Side-chain replacements in an antibody Fv directed at Frizzled-5

The target was the FZ domain of human Frizzled-5.

Target sequence: SKAPVCQEITVPMCRGIGYNLTHMPNQFNHDTQDEAGLEVHQFWPLVEIQCSPDLRFFLCSMYTPICLPDYHKPLPPCRSVCERAKAGCSPLMRQYGFAWPERMSCDRLPVLGRDAEVLCMDY

Starting Fv, with VH and VL each numbered sequentially: VH: EVQLVQSGAEVKKPGASVKVSCKASGYTFTSHYMHWVRQAPGQGLEWIGGIFPGQGYTFYRRKFQGRVTMTADTSTSTVYMELSSLRSEDTAVYYCARQENLEQYFLYWGQGTLVTVSS VL: DVQVTQSPSSLSASVGDRVTITCRSSESALNFISKNDLSWYLHKPGKAPQLLIYEASKRASGVPDRFSGSGSGTDFTLTISSLQPEDFATYYCQQAKGFLSTFGQGTKVEIK

The predicted pose of the binder on its target:
Amino acid sequence: SKAPVCQEITVPMCRGIGYNLTHMPNQFNHDTQDEAGLEVHQFWPLVEIQCSPDLRFFLCSMYTPICLPDYHKPLPPCRSVCERAKAGCSPLMRQYGFAWPERMSCDRLPVLGRDAEVLCMDY
Amino acid sequence: EVQLVQSGAEVKKPGASVKVSCKASGYTFTSHYMHWVRQAPGQGLEWIGGIFPGQGYTFYRRKFQGRVTMTADTSTSTVYMELSSLRSEDTAVYYCARQENLEQYFLYWGQGTLVTVSS
Amino acid sequence: DVQVTQSPSSLSASVGDRVTITCRSSESALNFISKNDLSWYLHKPGKAPQLLIYEASKRASGVPDRFSGSGSGTDFTLTISSLQPEDFATYYCQQAKGFLSTFGQGTKVEIK
């Protein structure tokens, strides 16, 4: 089978987010969870200051994407999750001199319910 | 307003351990990475590793892996660095330094702690 | 591991001189948010290091404008346009990559 092999999440930030399995590589071309962790953990100051209740889930859904053994299509976060995280955290990021990263642009994520063939995670 | 105050000088024998403290004030302790940097006599600055106190996440330069342990006490806003199996080349001034934001540059430093390892 | 090399290792200069120190890295300094994560520090004996430049070219608060930084990718320069007596110190560049920070070996600037 060409399906990605699901593996248990080992990235500390991303344990306990509502799903336990991920796959690599992710969309950022991290080949291992350790590599993904080295990048996503750099956001911990924002997560800890709680600029958005959606930030941790959003980051983890991008860096440790959910893996379902019997579903071989991407299952990204919905645009709405990204927009809530961005709305809460982008002002603080801008105060520090950072724009919301282009690689995490909300425009690239599906809108819940717009296309019946496309699934995304929202909570 | 941000202040990092380190523990006093230490004199140790080879093979012992040392634990240096860094007490933080003036900011939200759990929301900033804290790093440790040392300088041996006649040498340059050497980065050792760091900790995210809010979650206890640590990362160390490979050279120190297995000999260094960093911990944080959120009730006292204090970070600790313990270095074991000391050698004479571990004689240095040890600094804590606070990461400002998402990037690893250090505006605020502790005053430094001299650790002397004499045989 | 990233290797960071400064040049020169030491120099002697007079007050008023223009001083240039270079920093070369084995890997690009661009980080996950597309900024050059390269910083410059001044260090005097008995004192903590002092941040001069961050993001390759931004001066830290309170740093005189005679200090400037430039460069990108792997090659960076710190320039002191008119050396002052208080600028006698050792200067370090520092690059961060994937949590690992690496300091250059230092450049000692002696007045004379």
């Amino acid at each position: 089978s060409k399906a990605p092999v699901c593996q248990e999440i080992t990235v500390p930030m991303c344990r306990g987010i509502g799903y336990n399995l991920t796959h690599m590589p992710n969309q950022f071309n991290h080949d291992t969870q350790d590599e993904a962790g080295l990048e996503v953990h750099q956001f911990w100051p924002l997560v800890e200051i709680q600029c958005s209740p959606d930030l941790r889930f959003f980051l983890c859904s991008m860096y440790t994407p959910i893996c379902l053994p019997d579903y071989h299509k991407p299952l990204p976060p919905c645009r709405s999750v990204c927009e809530r995280a961005k709305a809460g955290c982008s002002p603080l990021m801008r105060q520090y001199g950072f724009a919301w990263p282009e690689r995490m642009s909300c425009d690239r994520l599906p809108v819940l319910g717009r296309d019946a063939e496309v699934l995304c995670m929202d909570y | 307003e941000v202040q990092l105050v380190q523990s006093g000088a230490e004199v140790k024998k080879p093979g012992a351990s040392v634990k240096v403290s860094c007490k933080a004030s003036g900011y939200t302790f759990t929301s900033h990475y804290m790093h440790w940097v040392r300088q041996a006599p006649g040498q340059g600055l050497e980065w050792i590793g760091g900790i995210f106190p809010g979650q206890g996440y640590t990362f160390y330069r490979r050279k120190f892996q297995g000999r260094v342990t960093m911990t944080a006490d959120t009730s006292t806003s204090t970070v600790y660095m313990e270095l074991s199996s000391l050698r004479s080349e571990d004689t240095a001034v040890y600094y804590c330094a606070r990461q400002e934001n998402l990037e690893q540059y250090f505006l605020y430093w502790g005053q430094g702690t001299l650790v002397t390892v004499s045989s | 591991d990233v290797q960071v090399t400064q040049s020169p290792s030491s120099l002697s200069a007079s007050v008023g001189d223009r001083v240039t120190i270079t920093c070369r890295s084995s890997e690009s300094a661009l980080n996950f948010i597309s900024k050059n994560d390269l910083s410059w520090y001044l260090h005097k004996p008995g004192k903590a290091p002092q941040l001069l430049i961050y993001e390759a070219s931004k001066r830290a608060s309170g740093v005189p404008d005679r200090f400037s930084g430039s460069g990108s990718g792997t090659d960076f320069t710190l320039t002191i346009s008119s050396l002052q007596p208080e600028d006698f110190a050792t200067y370090y560049c520092q690059q961060a990559k994937g949590f690992l920070s690496t300091f250059g070996q230092g450049t000692k600037v002696e007045i004379k």

All structures were computer models, and the binding outcomes were predicted from them rather than measured.

(1) The first mutant combined VH N101F in CDR-H3 with VL I33F in CDR-L1. The asparagine had lain against target Y96 and F98, and the isoleucine against F98 (residues without a VH or VL prefix are the target's). The predicted effect was a tighter hold on the target. VH F101 reached P45, L46, I49, L92 and Y96, while VL F33 met F43, M93, F98 and P101. Hydrogen bonds also formed from VH Q104 to Q42 and from VL K35 to the G97 backbone. The rings probably covered more of this hydrophobic surface, although their contributions were not separated. This mutant became the incumbent, the best design so far and the basis for further replacements.

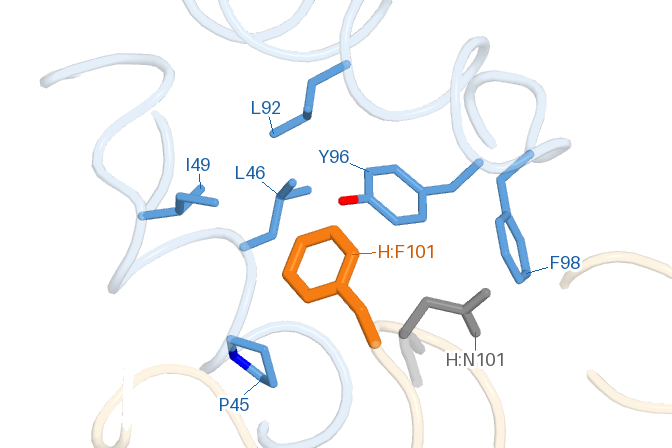
VH N101F among target P45, L46, I49, L92, Y96 and F98, with the old side chain gray, the new one orange and target residues blue. In every panel, a dashed line is a polar contact in that particular model; the text counts only contacts that most of the models share.

(2) VH E103Y replaced a CDR-H3 glutamate that rested on F98. Predicted binding was preserved, and the incumbent was kept. The tyrosine stayed against F98 and added a hydrogen bond to the Y96 backbone, which may only have compensated for the bonds to water that it displaced.

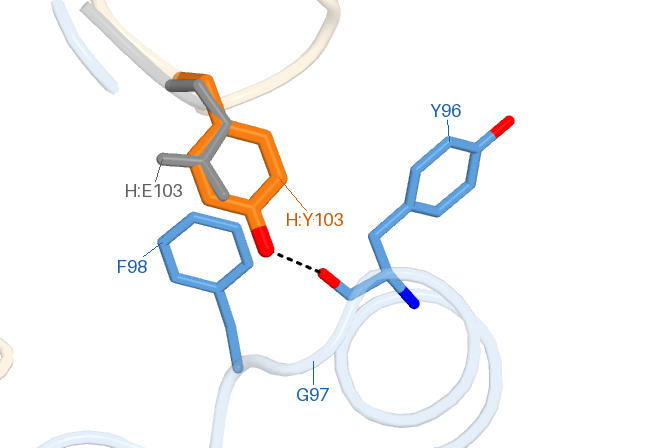
VH E103Y beside target Y96, G97 and F98.

(3) VH F101A removed the ring that touched P45, L46, I49, L92 and Y96. With this replacement, the modelled Fv appeared to bind less tightly. Alanine reached only Y96, and the bond from VH Q104 to Q42 was lost. Because the replacement was made alone, it suggested that this hydrophobic patch needed a substantial side chain to fill it.

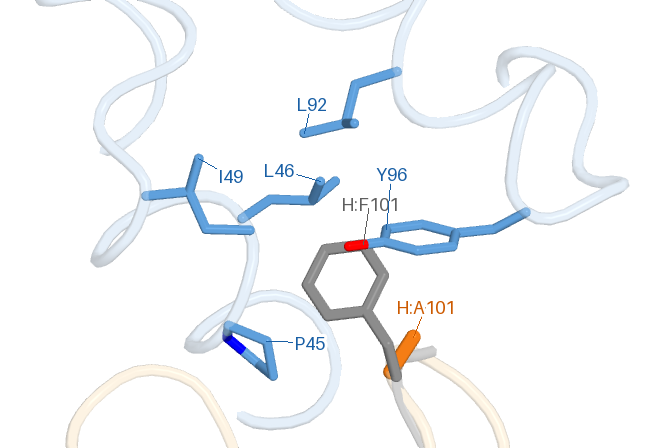
VH F101A with target P45, L46, I49, L92 and Y96.

(4) VH F52L and VH Q55K altered CDR-H2, where the phenylalanine had contacted W44, P45 and E48, and the glutamine had touched W44 and hydrogen-bonded to E48. The interface was predicted to become neither stronger nor weaker, so the incumbent stood. Leucine retained only W44, while lysine lay along W44 and formed a salt bridge with E48. The charge pair may have offset the lost ring, or both changes may have mattered little.

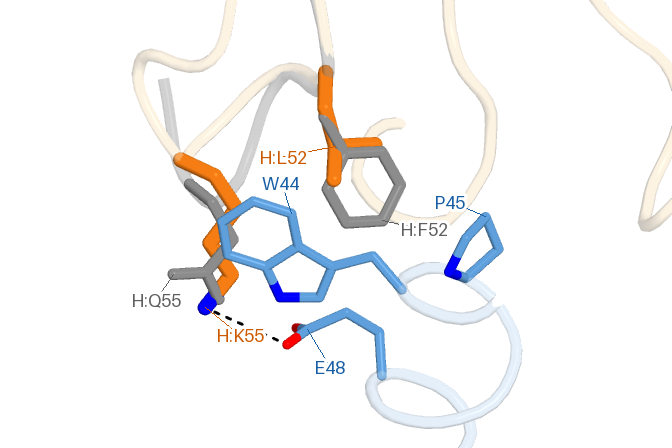
VH Q55K and VH F52L near target W44, P45 and E48.

(5) VH Y57V replaced a CDR-H2 tyrosine that lay against P12, H41 and W44 and hydrogen-bonded to H41. The computed effect on binding was negative. Valine touched only P12, and VH F101 lost contact with L46 and I49. A short, branched side chain probably could not span the distance to the rings of H41 and W44.

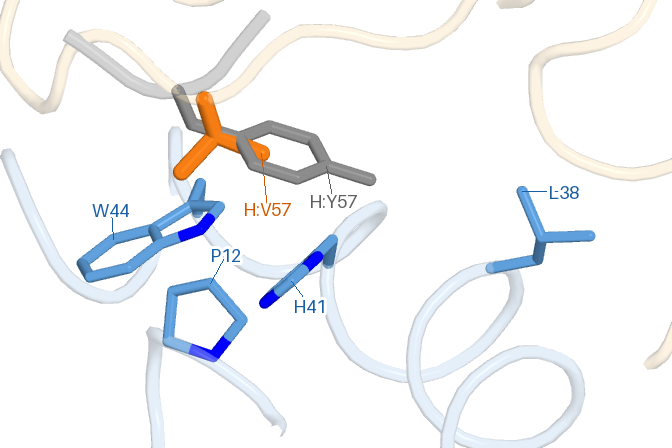
VH Y57V with target P12, L38, H41 and W44.

(6) VH F52L was paired with VL K35V in CDR-L1. The phenylalanine had covered W44, P45 and E48, while the lysine had touched F98 and bonded to the G97 backbone. The predicted hold on the target was far looser. Leucine kept only W44 and valine only F98. VH Y33 left P45, VH Y57 left W44 and VH Q55 lost its bond to E48, although VH T30 gained bonds to W44 and E48. Trimming both chains together may have shifted the Fv, but neither replacement could be blamed alone.

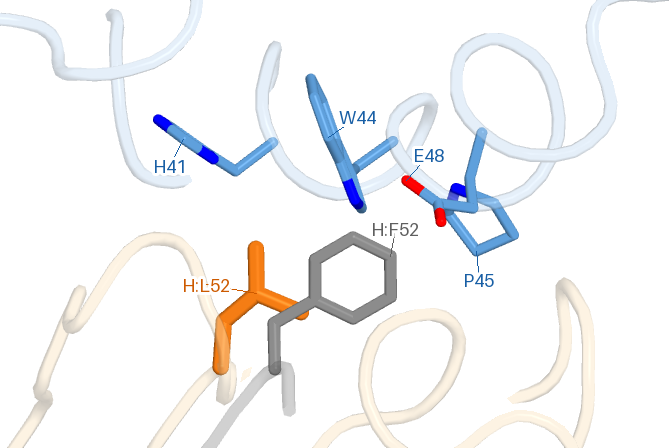
VH F52L with target H41, W44, P45 and E48.

(7) VH F52L was combined with VH E103R and VH Q104R. The ring had met W44, P45 and E48, the glutamate had touched F98, and the glutamine had bonded to Q42. Predicted binding was impaired. Leucine again kept only W44. VH R103 retained F98 and bonded to the Y96 backbone, whereas VH R104 merely grazed Q42. Adjacent arginines may have brought too much bulk or positive charge into CDR-H3, although the contacts did not settle the cause.

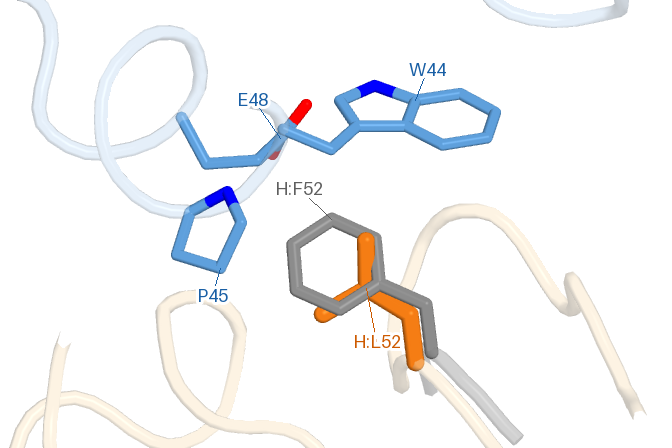
VH F52L beside target W44, P45 and E48.

(8) VH S31I replaced a CDR-H1 serine that had only brushed P45 and E48. In the model, the Fv appeared to bind slightly more tightly. Isoleucine settled against E48 and I49, probably extending the nonpolar contact along this target helix where serine had been too short. The mutant became the incumbent.

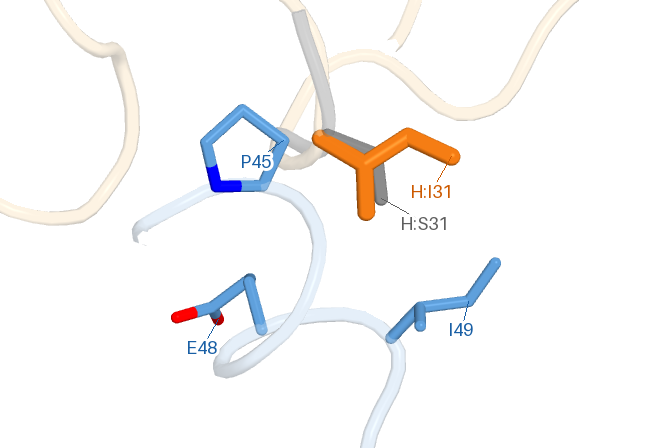
VH S31I near target P45, E48 and I49.

(9) VH I31R and VH F52L replaced the isoleucine on E48 and I49 and the ring on W44, P45 and E48. The interface was expected to become weaker. Arginine kept the isoleucine's partners and formed a salt bridge with E48, while leucine touched only W44. The hydrogen bonds from VH Q55 to E48 and from VH Y57 to H41 disappeared. The new charge pair apparently did not make up for the losses around it.

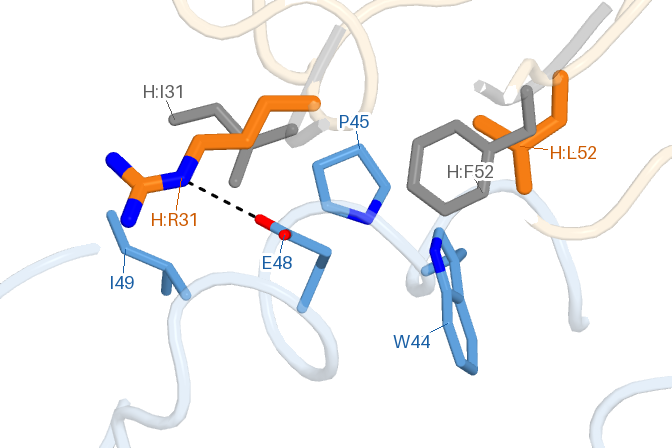
VH I31R and VH F52L with target W44, P45, E48 and I49.

(10) VH F52W, VH F101W and VH L102W were introduced together. VH F52 had contacted W44, P45 and E48, VH F101 the patch from P45 across to Y96, and VH L102 both L46 and F98. The predicted effect on binding was negative. VH W52 kept the same partners and VH W102 added M93 and Y96, but VH W101 lost L46 and L92. Neighbouring hydrogen bonds to E48, H41 and Q42 were also lost, suggesting that the larger rings together crowded the interface.

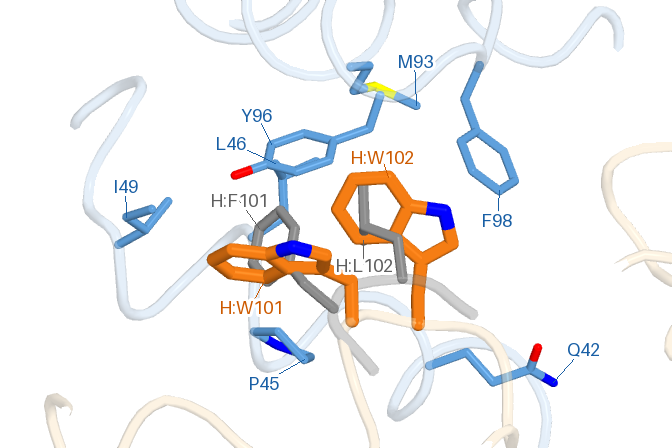
VH F101W and VH L102W among target Q42, P45, L46, I49, M93, Y96 and F98.

(11) VL F32I in CDR-L1 accompanied VL G98D and VL F99L in CDR-L3. VL F32 had touched E39, Q42, F43, P101 and R103, the glycine had scarcely reached L38 and Q42, and VL F99 had rested on L38 and H41. The computed hold on the target was tighter, and this mutant became the incumbent. Isoleucine retained E39, F43 and R103, leucine met H41 and Q42, and aspartate hydrogen-bonded to Q42 despite lying near the like charge of E39. The smaller hydrophobic residues may have allowed a better fit around Q42, but the gain could be assigned only to the set.

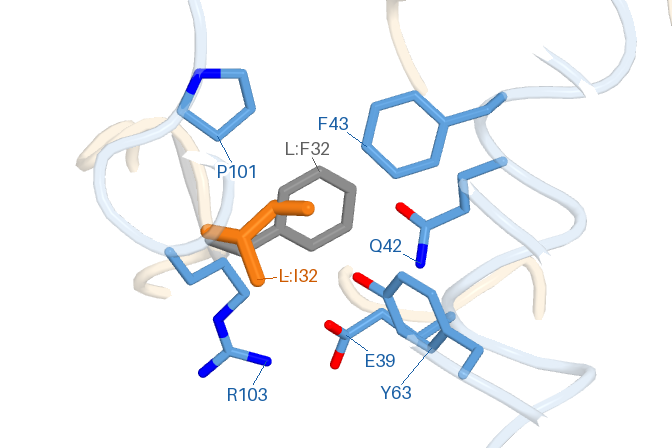
VL F32I among target E39, Q42, F43, Y63, P101 and R103.

(12) VH Q55I and VL D98S replaced the glutamine that touched W44 and bonded to E48, and the aspartate that bonded to Q42. Binding was predicted to be preserved, leaving the incumbent in place. Both bonds vanished, with isoleucine lying against W44 and E48 and serine against L38. Added nonpolar contact and relief of the repulsion from E39 may have balanced the loss.

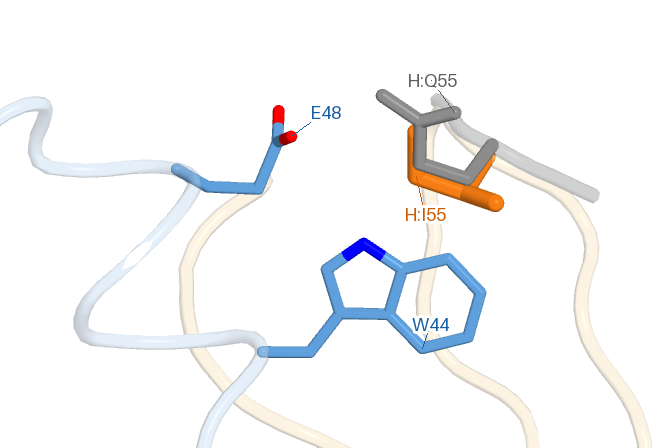
VH Q55I beside target W44 and E48.

(13) VH Q55I was next joined by VL K35L and VL L99H. The glutamine had engaged W44 and E48, the lysine G97 and F98, and the leucine H41 and Q42. The modelled Fv appeared to bind less tightly. VH I55 and VL L35 remained against the target but could not bond to E48 and G97, and VL H99 touched only H41. The bonds from VH Y57 to H41 and from VL D98 to Q42 also went, so the cost may have been a cumulative loss of polar contacts.

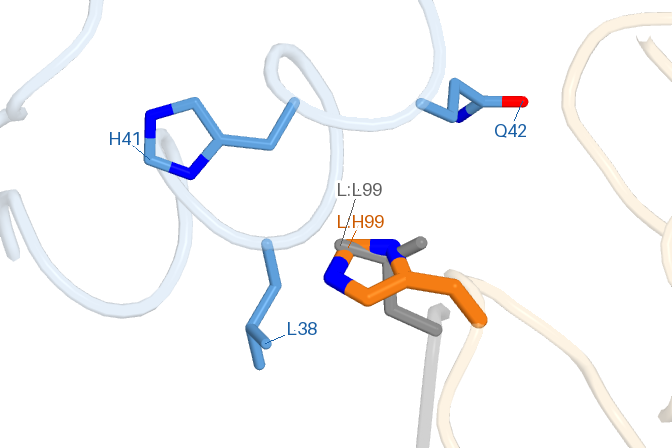
VL L99H near target L38, H41 and Q42.

(14) VH F52L and VH Q104G removed the ring on W44, P45 and E48 and the amide bonded to Q42. The interface was computed to become neither stronger nor weaker, and the incumbent remained. Leucine touched only W44, and glycine made no lasting contact. Neither the ring nor the bond seemed essential here, perhaps because VL residues still engaged Q42 and VH Q55 lay against E48.

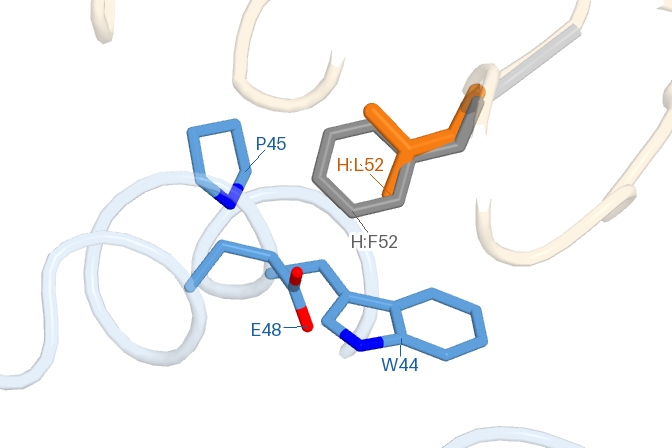
VH F52L alongside target W44, P45 and E48.

(15) VH T30K and VH Q55L replaced a CDR-H1 threonine that just reached E48 and the glutamine that touched W44 and bonded to E48. The expected effect on binding was negative. Lysine only skimmed E48 and formed no salt bridge, while leucine contacted W44 and E48 without a hydrogen bond. Contacts with L92, M93 and E39 were lost elsewhere. Since the same bond had been given up without net cost in mutant 12, its loss did not by itself explain the result.

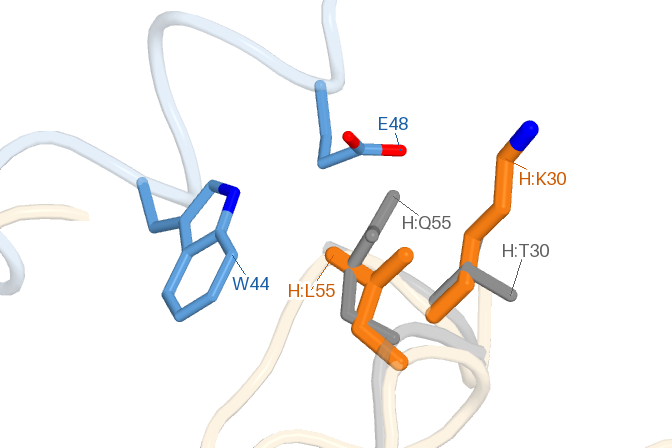
VH Q55L and VH T30K near target W44 and E48.

(16) VH Y57F and VL L99Q replaced the tyrosine on P12, H41 and W44 and the leucine on H41 and Q42. The predicted hold was neither tighter nor looser, and the incumbent was retained. Phenylalanine kept the ring contacts without the bond to H41, and glutamine touched only Q42. Set beside the valine of mutant 5, this suggested that the ring of VH Y57 mattered more than its hydroxyl.

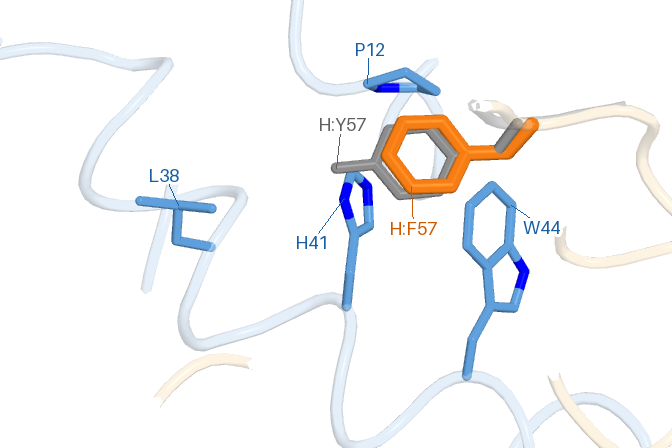
VH Y57F with target P12, L38, H41 and W44.

(17) VH Y33F in CDR-H1 was paired with VL D98S. The tyrosine had rested on P45 and bonded to the H41 backbone, and the aspartate had bonded to Q42. Computed binding was preserved, and neither replacement was carried forward. Phenylalanine stayed on P45, while serine hardly reached Q42. The lost bonds probably had little net value, or were offset by removal of the charge near E39.

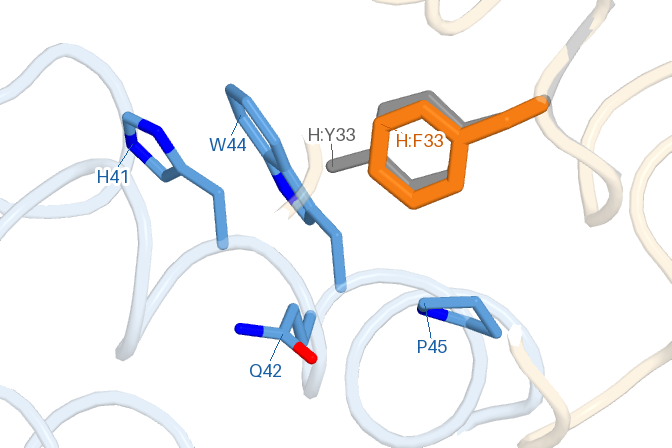
VH Y33F beside target H41, Q42, W44 and P45.

(18) VH I31W, VH F101L and VL K35I were made together. In the incumbent, the isoleucine touched E48, the phenylalanine P45, L46, I49, L92 and Y96, and the lysine G97 and F98. In the prediction, the Fv appeared to bind about as tightly, so the incumbent stayed. Tryptophan reached E48 and I49, leucine kept P45, I49 and Y96, and VL I35 retained F98 without bonding to G97. Leucine probably preserved more of the hydrophobic cover than alanine had, and tryptophan may have made up part of the remainder.

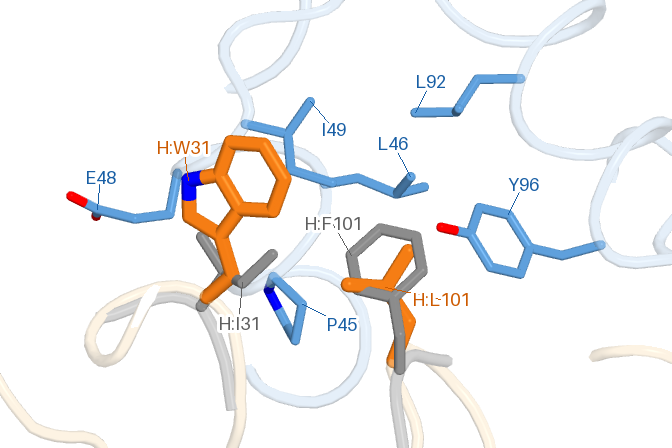
VH F101L and VH I31W among target P45, L46, E48, I49, L92 and Y96.

The best design overall was mutant 11, which carried VH S31I, VH N101F, VL F32I, VL I33F, VL G98D and VL F99L. Its predicted binding was far better than that of the starting Fv, and its interface was modelled with confidence.

Final sequence: VH: EVQLVQSGAEVKKPGASVKVSCKASGYTFTIHYMHWVRQAPGQGLEWIGGIFPGQGYTFYRRKFQGRVTMTADTSTSTVYMELSSLRSEDTAVYYCARQEFLEQYFLYWGQGTLVTVSS VL: DVQVTQSPSSLSASVGDRVTITCRSSESALNIFSKNDLSWYLHKPGKAPQLLIYEASKRASGVPDRFSGSGSGTDFTLTISSLQPEDFATYYCQQAKDLLSTFGQGTKVEIK

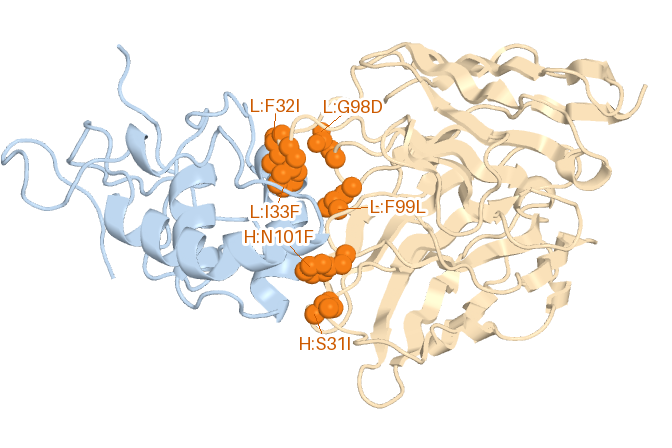
The final complex, with the target pale blue, the Fv pale orange and side chains that differ from the start shown as orange spheres.

Taken together, the predictions favored well-fitted hydrophobic cover of the target's helices and the loop around F98. The clearest preferences were a sizeable nonpolar residue at VH 101, facing P45, L46, I49, L92 and Y96, and an aromatic ring at VH 57, against H41 and W44. Isoleucine at VH 31 added a little. VL F33 on F43, M93, F98 and P101 was favored as part of a pair, and VL I32, VL D98 and VL L99 as a group around E39 to F43.

Hydrogen bonds from VH Y33, VH Q55, VH Y57, VH Q104, VL K35 and VL D98 could each be lost in some combination without a predicted penalty, and new salt bridges to E48 came with no net gain. VH F52 and VL K35 were nevertheless safer retained, since mutants replacing them ranged from neutral to far worse. The predictions disfavored small residues at VH 57 or VH 101, and combinations that brought in several tryptophans, placed adjacent arginines in CDR-H3 or stripped polar contacts across much of the interface.